# Reshaping a nanobody against Fyn

A lone tryptophan, next to a glutamate in a loop, marks this site on the human tyrosine-protein kinase Fyn. Nearby lie a largely polar helix face and a loop in which an arginine leads into a run of hydrophobic residues.

The target: MGSSHHHHHHSSGLVPRGSHMEWYFGKLGRKDAERQLLSFGNPRGTFLIRESETTKGAYSLSIRDWDDMKGDHVKHYKIRKLDNGGYYITTRAQFETLQQLVQHYSERAAGLCCRLVVPCHK

The starting nanobody: EVQLVESGGGVVQPGGSLRLSCVASRITVSTRVMAWYRQTPGNQRDWLATIFTSGSTRYADSVKGRFTVSRDNAKNTVYLQMNSLRPEDTALYYCRDIIGSYWGQGTLVTVSS

Here is the predicted structure of the unmutated complex.
């Protein structure tokens, strides 16, 4: 479980039709995501979803966090795709869409570094 | 189509109060993560407050203790109560459905003597 080499690029439900997932940044690299998330004014829990640099068909959830030891920093979580078209970070919580995944982790951290609070500005 | 309509903006003296409203259509606010933002000319929209489906809330440091986000589910409306207003609170205020990526048109708040 948690395979990083899933190959799924045929999904009409990946991104909502026509409207815009302002939290979805597409082909943004890990270091660029960190730079954007660490920009002034982004609170703890600022997030974005991007394509994984290392695993085709997978995504990354990148979150700005803060703690006393590290200060401001960014955590990255791989979002894996199921053969049936769904998504997960951990197999205990699986979602049909990225929107549902974002909704879930906005309501609770559930093992992530913190709750998702606001999308990163583009 | 989802619509968010803000109202309640206006001109107020420093130290004053205003309550903004955001009436939603085609979504149910109690099932959405709703937020307030503001924007000054030439700048990005700044996050102010979020109300989660549970009713829990989070605030930007700049407004903690002065602003309160709430909702009335029967009216499908989200509120921003703004107290102890300062000239730097002058901005266009927006309501947002965070997950669905929908914004209202904004309501203008001007704080001036």
């Amino acid at each position: 479980m948690g395979s990083s080499h899933h190959h799924h690029h045929h999904s009409s439900g990946l991104v909502p039709r026509g409207s815009h997932m302002e939290w979805y940044f597409g082909k943004l690299g890990r270091k660029d995501a960190e730079r954007q998330l660490l920009s002034f004014g982004n609170p703890r829990g600022t997030f974005l979803i991007r394509e994984s640099e290392t695993t085709k068909g997978a995504y990354s959830l990148s979150i700005r966090d803060w703690d006393d030891m590290k200060g401001d920093h960014v955590k990255h979580y791989k979002i894996r795709k199921l053969d049936n078209g769904g998504y997960y970070i951990t197999t205990r919580a699986q979602f049909e869409t990225l929107q549902q995944l974002v909704q879930h982790y906005s309501e609770r951290a559930a093992g992530l570094c913190c709750r998702l609070v606001v999308p990163c500005h583009k | 189509e989802v619509q968010l309509v803000e109202s309640g903006g206006g001109v107020v003296q420093p130290g004053g109060s205003l309550r903004l409203s955001c009436v939603a259509s085609r979504i149910t606010v109690s099932t959405r993560v709703m937020a307030w933002y503001r924007q000054t000319p030439g700048n990005q929209r700044d996050w102010l407050a979020t109300i989660f489906t549970s009713g829990s809330t989070r605030y930007a440091d700049s407004v903690k203790g002065r602003f309160t986000v709430s909702r009335d589910n029967a009216k499908n409306t989200v509120y921003l109560q703004m107290n102890s207003l300062r000239p730097e609170d002058t901005a266009l205020y927006y309501c947002r459905d965070i997950i669905g990526s929908y914004w209202g048109q904004g309501t203008l708040v001007t704080v001036s003597s």

All structures and binding outcomes here are computed, with nothing measured at the bench. Numbering runs sequentially along each chain, not by an antibody scheme. Each round modifies the incumbent, the best design so far.

## Round 1: T31S and G100W

The binder's Thr31 in CDR1 grazes Fyn's Gln103, and Gly100 in CDR3 grazes Fyn's Gln99. Set against the incumbent, the variant's predicted binding is inferior. Ser31 makes a backbone hydrogen bond with Gln103 and Trp100 rests on Gln99, so the contacts do not explain the drop.

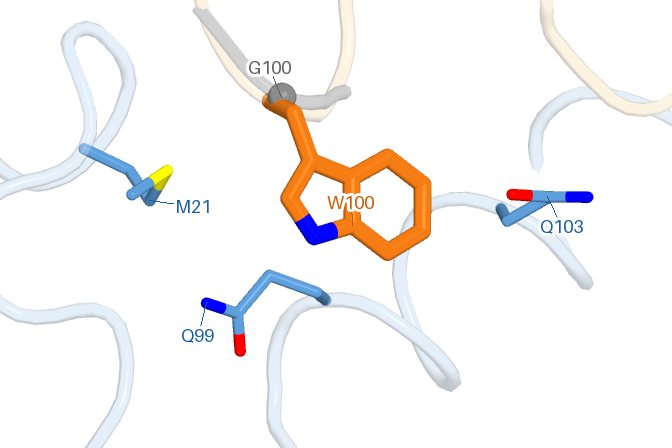
G100W beside Fyn's Met21, Gln99 and Gln103, with the old side chain gray, the new one orange and target residues blue. Each close-up shows one of several predicted models, with close polar atoms joined by dashes; the text counts only contacts that most of the models share.

## Round 2: T31P and Y102F

The binder's Thr31 only brushes Fyn's Gln103, and its Tyr102 has no steady partner. The bottom line is far poorer predicted binding. The nanobody can no longer be placed reliably. Proline may distort CDR1, though the two changes cannot be separated.

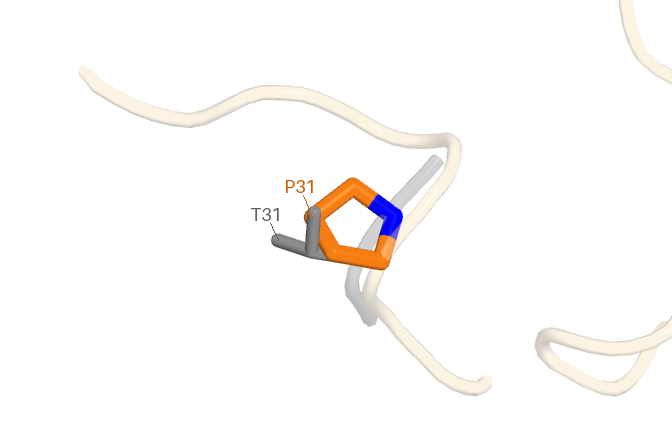
T31P, with no target residue near enough to draw.

## Round 3: I98M

Ile98 in CDR3 lies against Fyn's Pro119. I98M is a large loss for modelled binding. No dependable pose emerges, suggesting that this hydrophobic spot needs isoleucine's compact, branched shape, which flexible methionine lacks.

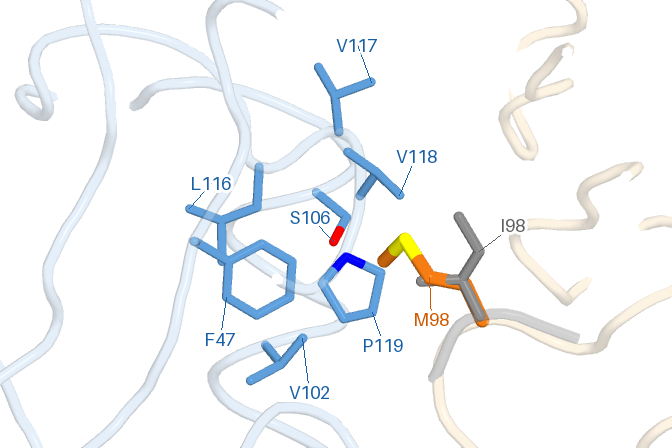
I98M among Fyn residues including Phe47, Val102, Leu116 and Pro119.

## Round 4: I99V

The binder's Ile99 makes a backbone hydrogen bond to Fyn's Trp23 and leans on Gln99, Val102 and Gln103 of the target helix. With I99V, predicted binding comes out weaker than the incumbent's. Valine keeps the hydrogen bond and both glutamines but loses Val102. In this background, the shorter side chain probably falls short of it.

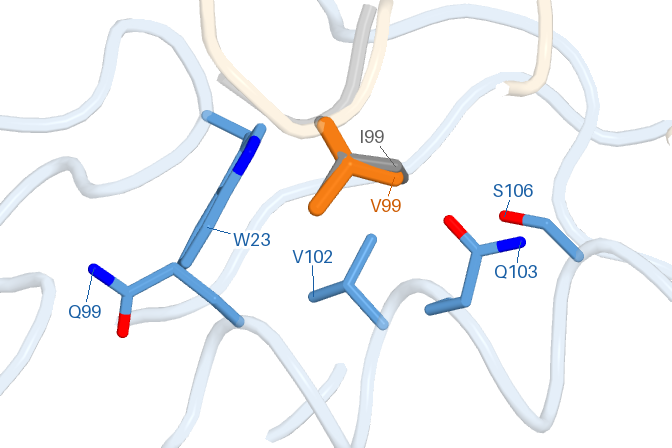
I99V with Fyn's Trp23, Gln99, Val102 and Gln103.

## Round 5: S54D and I98L

Ser54 in CDR2 skims Fyn's Glu107, while the binder's Ile98 meets Fyn's Pro119. Against the incumbent, computed binding is far inferior, and the pose is uncertain. Aspartate may repel Glu107, and leucine's shifted branch may fit badly; either could be responsible.

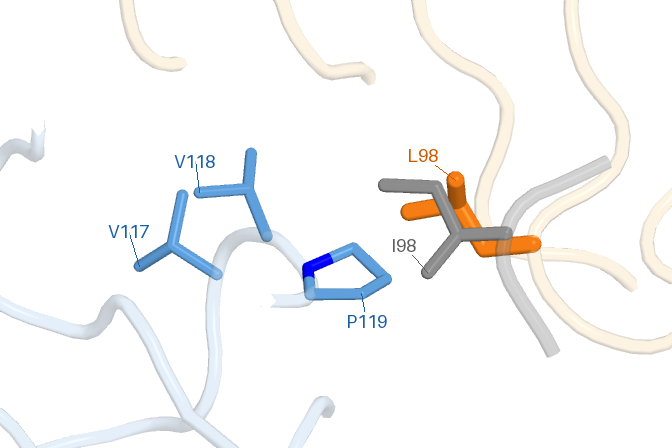
I98L laid onto the earlier design's pose, near Fyn's Val117, Val118 and Pro119.

## Round 6: S54D and I99T

The binder's Ser54, at the edge of Fyn's Glu107, now changes along with Ile99, which spans Fyn's Trp23 and helix. The verdict is much poorer predicted binding, without a trustworthy pose. Threonine's hydroxyl may suit Fyn's nonpolar Val102 badly, but S54D is again a suspect.

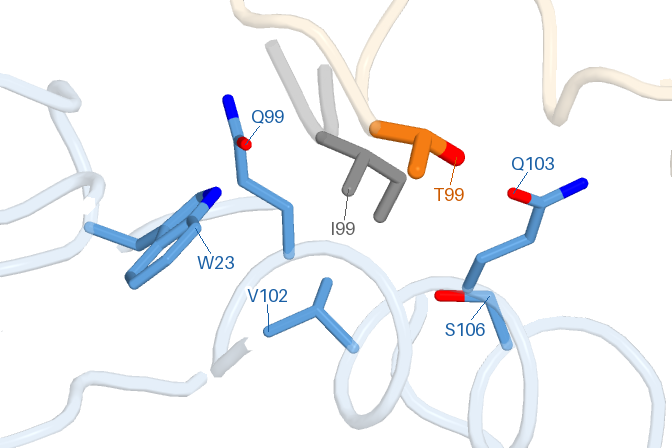
I99T with Fyn's Trp23, Gln99, Val102 and Gln103.

## Round 7: S56D

Ser56 in CDR2 hydrogen-bonds to Fyn's Arg115. S56D is a predicted gain for binding and is carried forward. Asp56 forms a salt bridge with Arg115, and elsewhere the binder's Ser101 picks up Fyn's Met21. Charge pairing is the likely reason, particularly as the binder's own Arg58 puts a like charge near Arg115 that aspartate could offset.

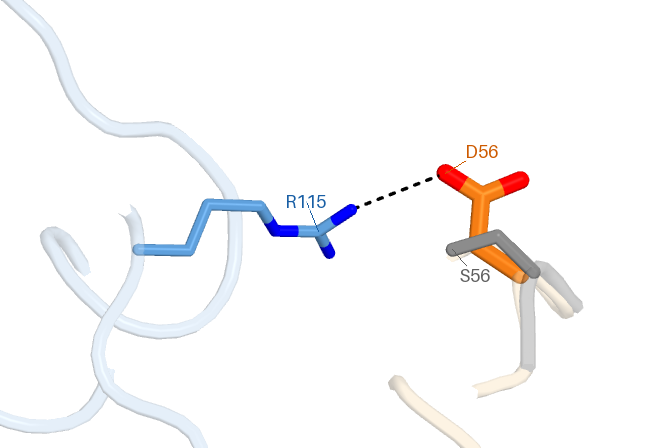
S56D opposite Fyn's Arg115.

## Round 8: T50M and S101H

The binder's Thr50 lightly touches Fyn's Val117 and Val118. Its Ser101 sits against Fyn's Met21 and Glu22, hydrogen-bonding to the latter's backbone. Modelled binding comes out far weaker than the incumbent's. With no reliable pose to inspect, crowding by either larger side chain is only a guess.

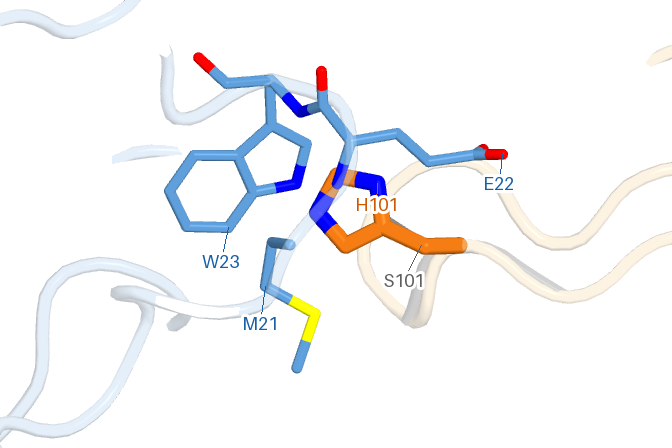
S101H laid onto the earlier design's pose, beside Fyn's Met21, Glu22 and Trp23.

## Round 9: R96H and G100W

In CDR3, Arg96 forms a salt bridge with Fyn's Glu22 and contacts its Pro119, while Gly100 just reaches Fyn's Met21. Compared with the incumbent, predicted binding is superior, and both changes are kept.

His96 hardly reaches Glu22, and Trp100 lies on Fyn's Gln99. The salt bridge thus seems dispensable, and the broad indole may compensate for it. Tryptophan cannot take the credit alone, however, since it made the same contact in the unsuccessful first round.

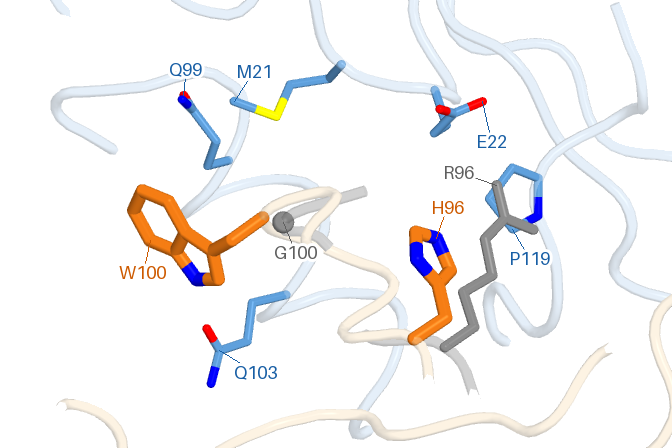
G100W and R96H with Fyn's Met21, Glu22, Gln99 and Pro119.

## Round 10: S101Y

The binder's Ser101 nestles against Fyn's Met21 and Glu22, bonded to the Glu22 backbone. The upshot of S101Y is far poorer computed binding.

Tyrosine lies on Fyn's His20 and Met21 instead. The backbone bond disappears, as does the hydrogen bond from the binder's Trp103 to Glu22. New contacts from the binder's His96 to Glu22 and its Trp100 to Fyn's Gln100 do not make up for this. Probably the ring is too large to sit where serine does.

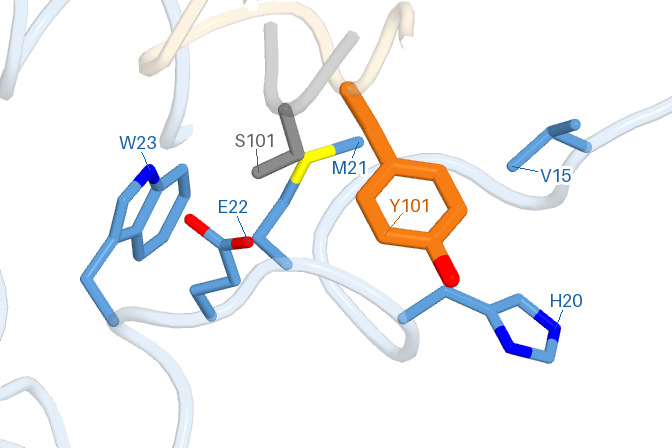
S101Y near Fyn's His20, Met21, Glu22 and Trp23.

## Round 11: T50I

Thr50 in CDR2 makes glancing contact with Fyn's Val117. T50I is binding-neutral in the prediction, so the incumbent stays. Isoleucine settles on Val117 while the binder's Arg58 comes off it, apparently an even trade.

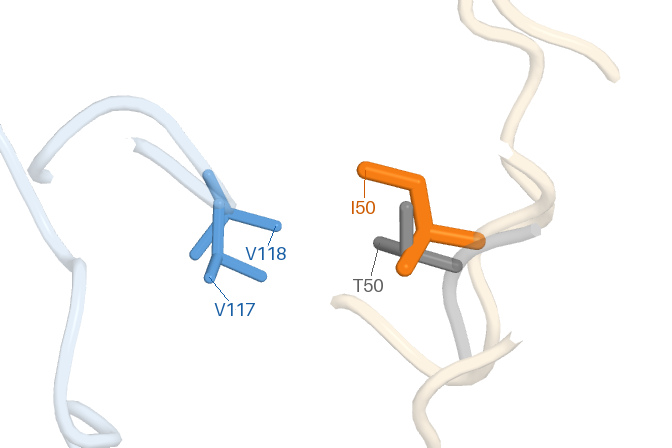
T50I beside Fyn's Val117 and Val118.

## Round 12: V33Y and R58Y

The binder's Val33 brushes Fyn's Ser106, and its Arg58 rests on Fyn's Val117, close to the like-charged Arg115. With both changes, predicted binding comes out much weaker than the incumbent's.

Tyr33 contacts Fyn's Ser106 and Glu107 and hydrogen-bonds to their backbones and that of Gln103, while Tyr58 keeps Val117. The binder's Thr31 loses a backbone bond with Gln103, and its Ser101 trades packing on Fyn's Glu22 for a bond to the His20 backbone. The added bulk may shift the whole nanobody.

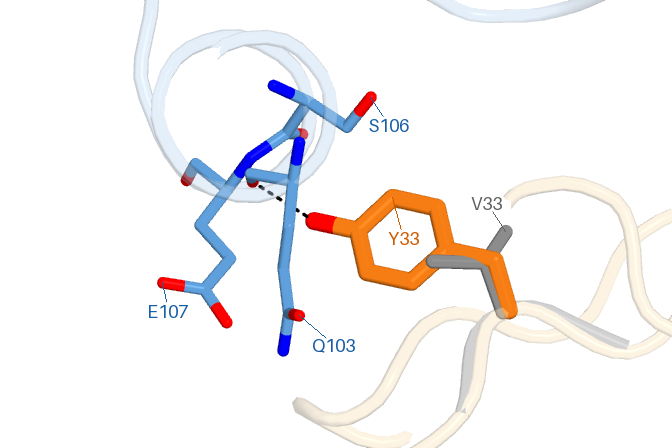
V33Y, with the old binder laid onto the new pose, by Fyn's Gln103, Ser106 and Glu107.

## Round 13: H96M and I99V

The binder's His96 scarcely meets Fyn's Glu22, while its Ile99 holds Fyn's Trp23, Gln99, Val102 and Gln103. Set against the incumbent, the variant has superior modelled binding and replaces it.

Met96 lies along Glu22, and the binder's Thr50 gains a hydrogen bond to the backbone of Fyn's Val117. Val99 keeps all of isoleucine's partners, including the Val102 it missed in round 4. The altered neighbors may let CDR3 seat differently, but neither change is isolated here.

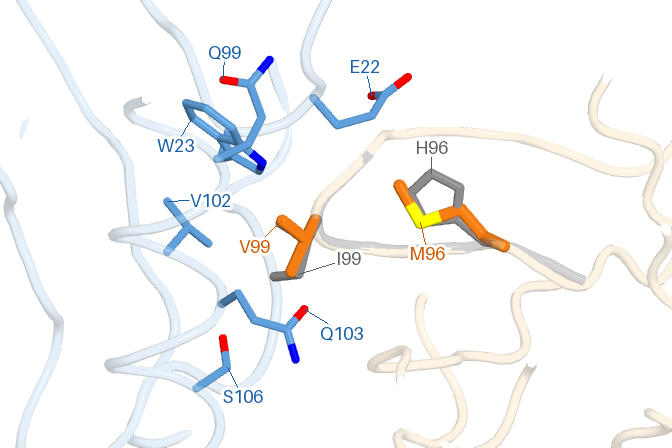
I99V and H96M with Fyn's Glu22, Trp23, Gln99, Val102 and Gln103.

## Round 14: F52S

Phe52 in CDR2 covers Fyn's Ser106, Arg115 and Val117. F52S is a loss for predicted binding. Serine retains only a faint touch on Ser106, although the binder's Arg58 gains a hydrogen bond to the backbone of Fyn's Arg44. The ring presumably fills the space between helix and loop.

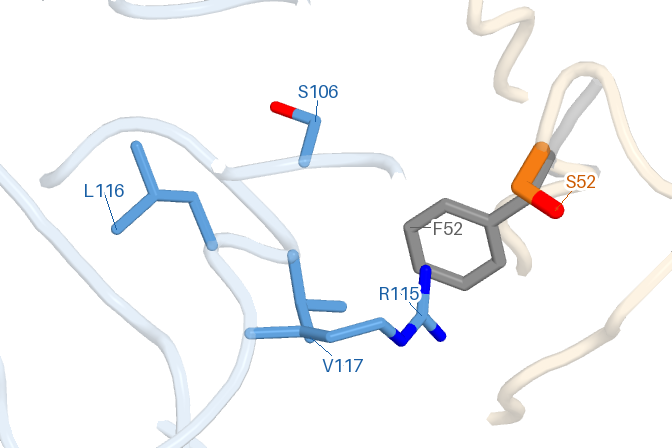
F52S facing Fyn's Ser106, Arg115, Leu116 and Val117.

## Round 15: F52Y and S101G

The binder's Phe52 bridges Fyn's Ser106, Arg115 and Val117, and its Ser101 engages Fyn's Met21 and Glu22. Computed binding comes out far weaker than the incumbent's.

Tyr52 adds Fyn's Glu107 and a hydrogen bond to its Leu116 backbone, but Val117 loses its contacts with binder positions 50, 52 and 58. Gly101 merely grazes Fyn's His20. Either disruption could account for the result.

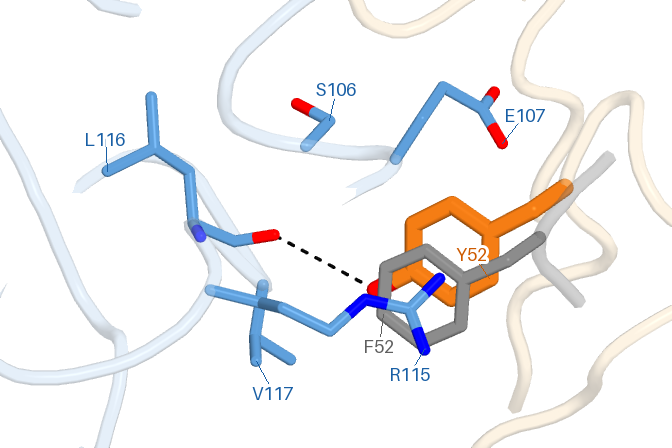
F52Y with Fyn's Ser106, Glu107, Arg115, Leu116 and Val117.

## Round 16: M96Y and V99H

The binder's Met96 rests on Fyn's Glu22, and its Val99 links Fyn's Trp23 and helix. Next to the incumbent, predicted binding is far inferior.

Tyr96 keeps Glu22, but His99 loses the Trp23 backbone bond and contact with Fyn's Gln99. The binder's Ser101 leaves Fyn's Met21, while its Gln44 gains a bond to the backbone of Fyn's Lys122. One or both rings probably push CDR3 out of position.

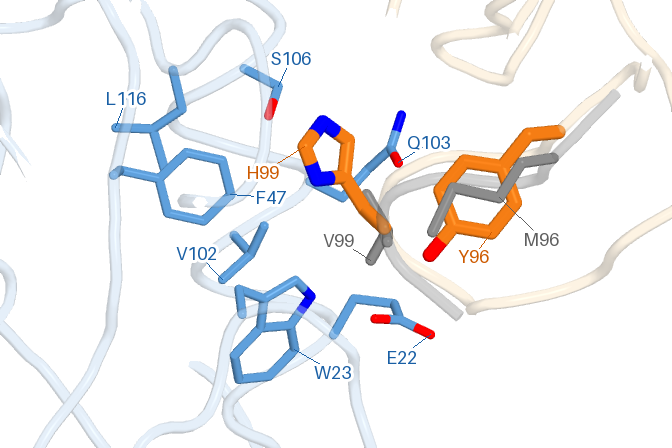
V99H and M96Y with Fyn's Glu22, Trp23, Val102 and Gln103.

## The design with S56D, R96M, I99V and G100W

The best design is the one from round 13, with a confidently modelled interface and far better predicted binding than the start.

Its sequence: EVQLVESGGGVVQPGGSLRLSCVASRITVSTRVMAWYRQTPGNQRDWLATIFTSGDTRYADSVKGRFTVSRDNAKNTVYLQMNSLRPEDTALYYCMDIVWSYWGQGTLVTVSS

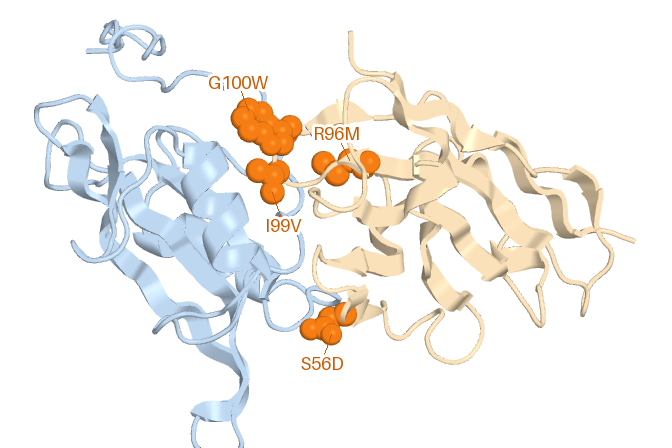
The final complex, with Fyn pale blue, the nanobody pale orange and the side chains changed from the start as orange spheres.

The predictions favor a closely fitted CDR3. That means isoleucine at 98 against Fyn's Pro119, and a branched aliphatic residue at 99 that reaches Fyn's Val102 while keeping the backbone bond to Trp23. Serine at 101 holds Fyn's Glu22 backbone, and every variant replacing it fares much worse. Methionine at 96, valine at 99 and tryptophan at 100 are supported only in combination.

In CDR2, they favor phenylalanine at 52 between helix and loop, and aspartate at 56 opposite Fyn's Arg115. The framework also contributes, with Trp47 on Fyn's Pro43, Val117 and Val118, and Trp103 on its Glu22.

They argue against reshaping binder position 98, shrinking 52 or enlarging 101 and, less certainly, against polar residues at 99 or an acid at 54. Extra hydrogen bonds are a poor guide when they come at the cost of established contacts.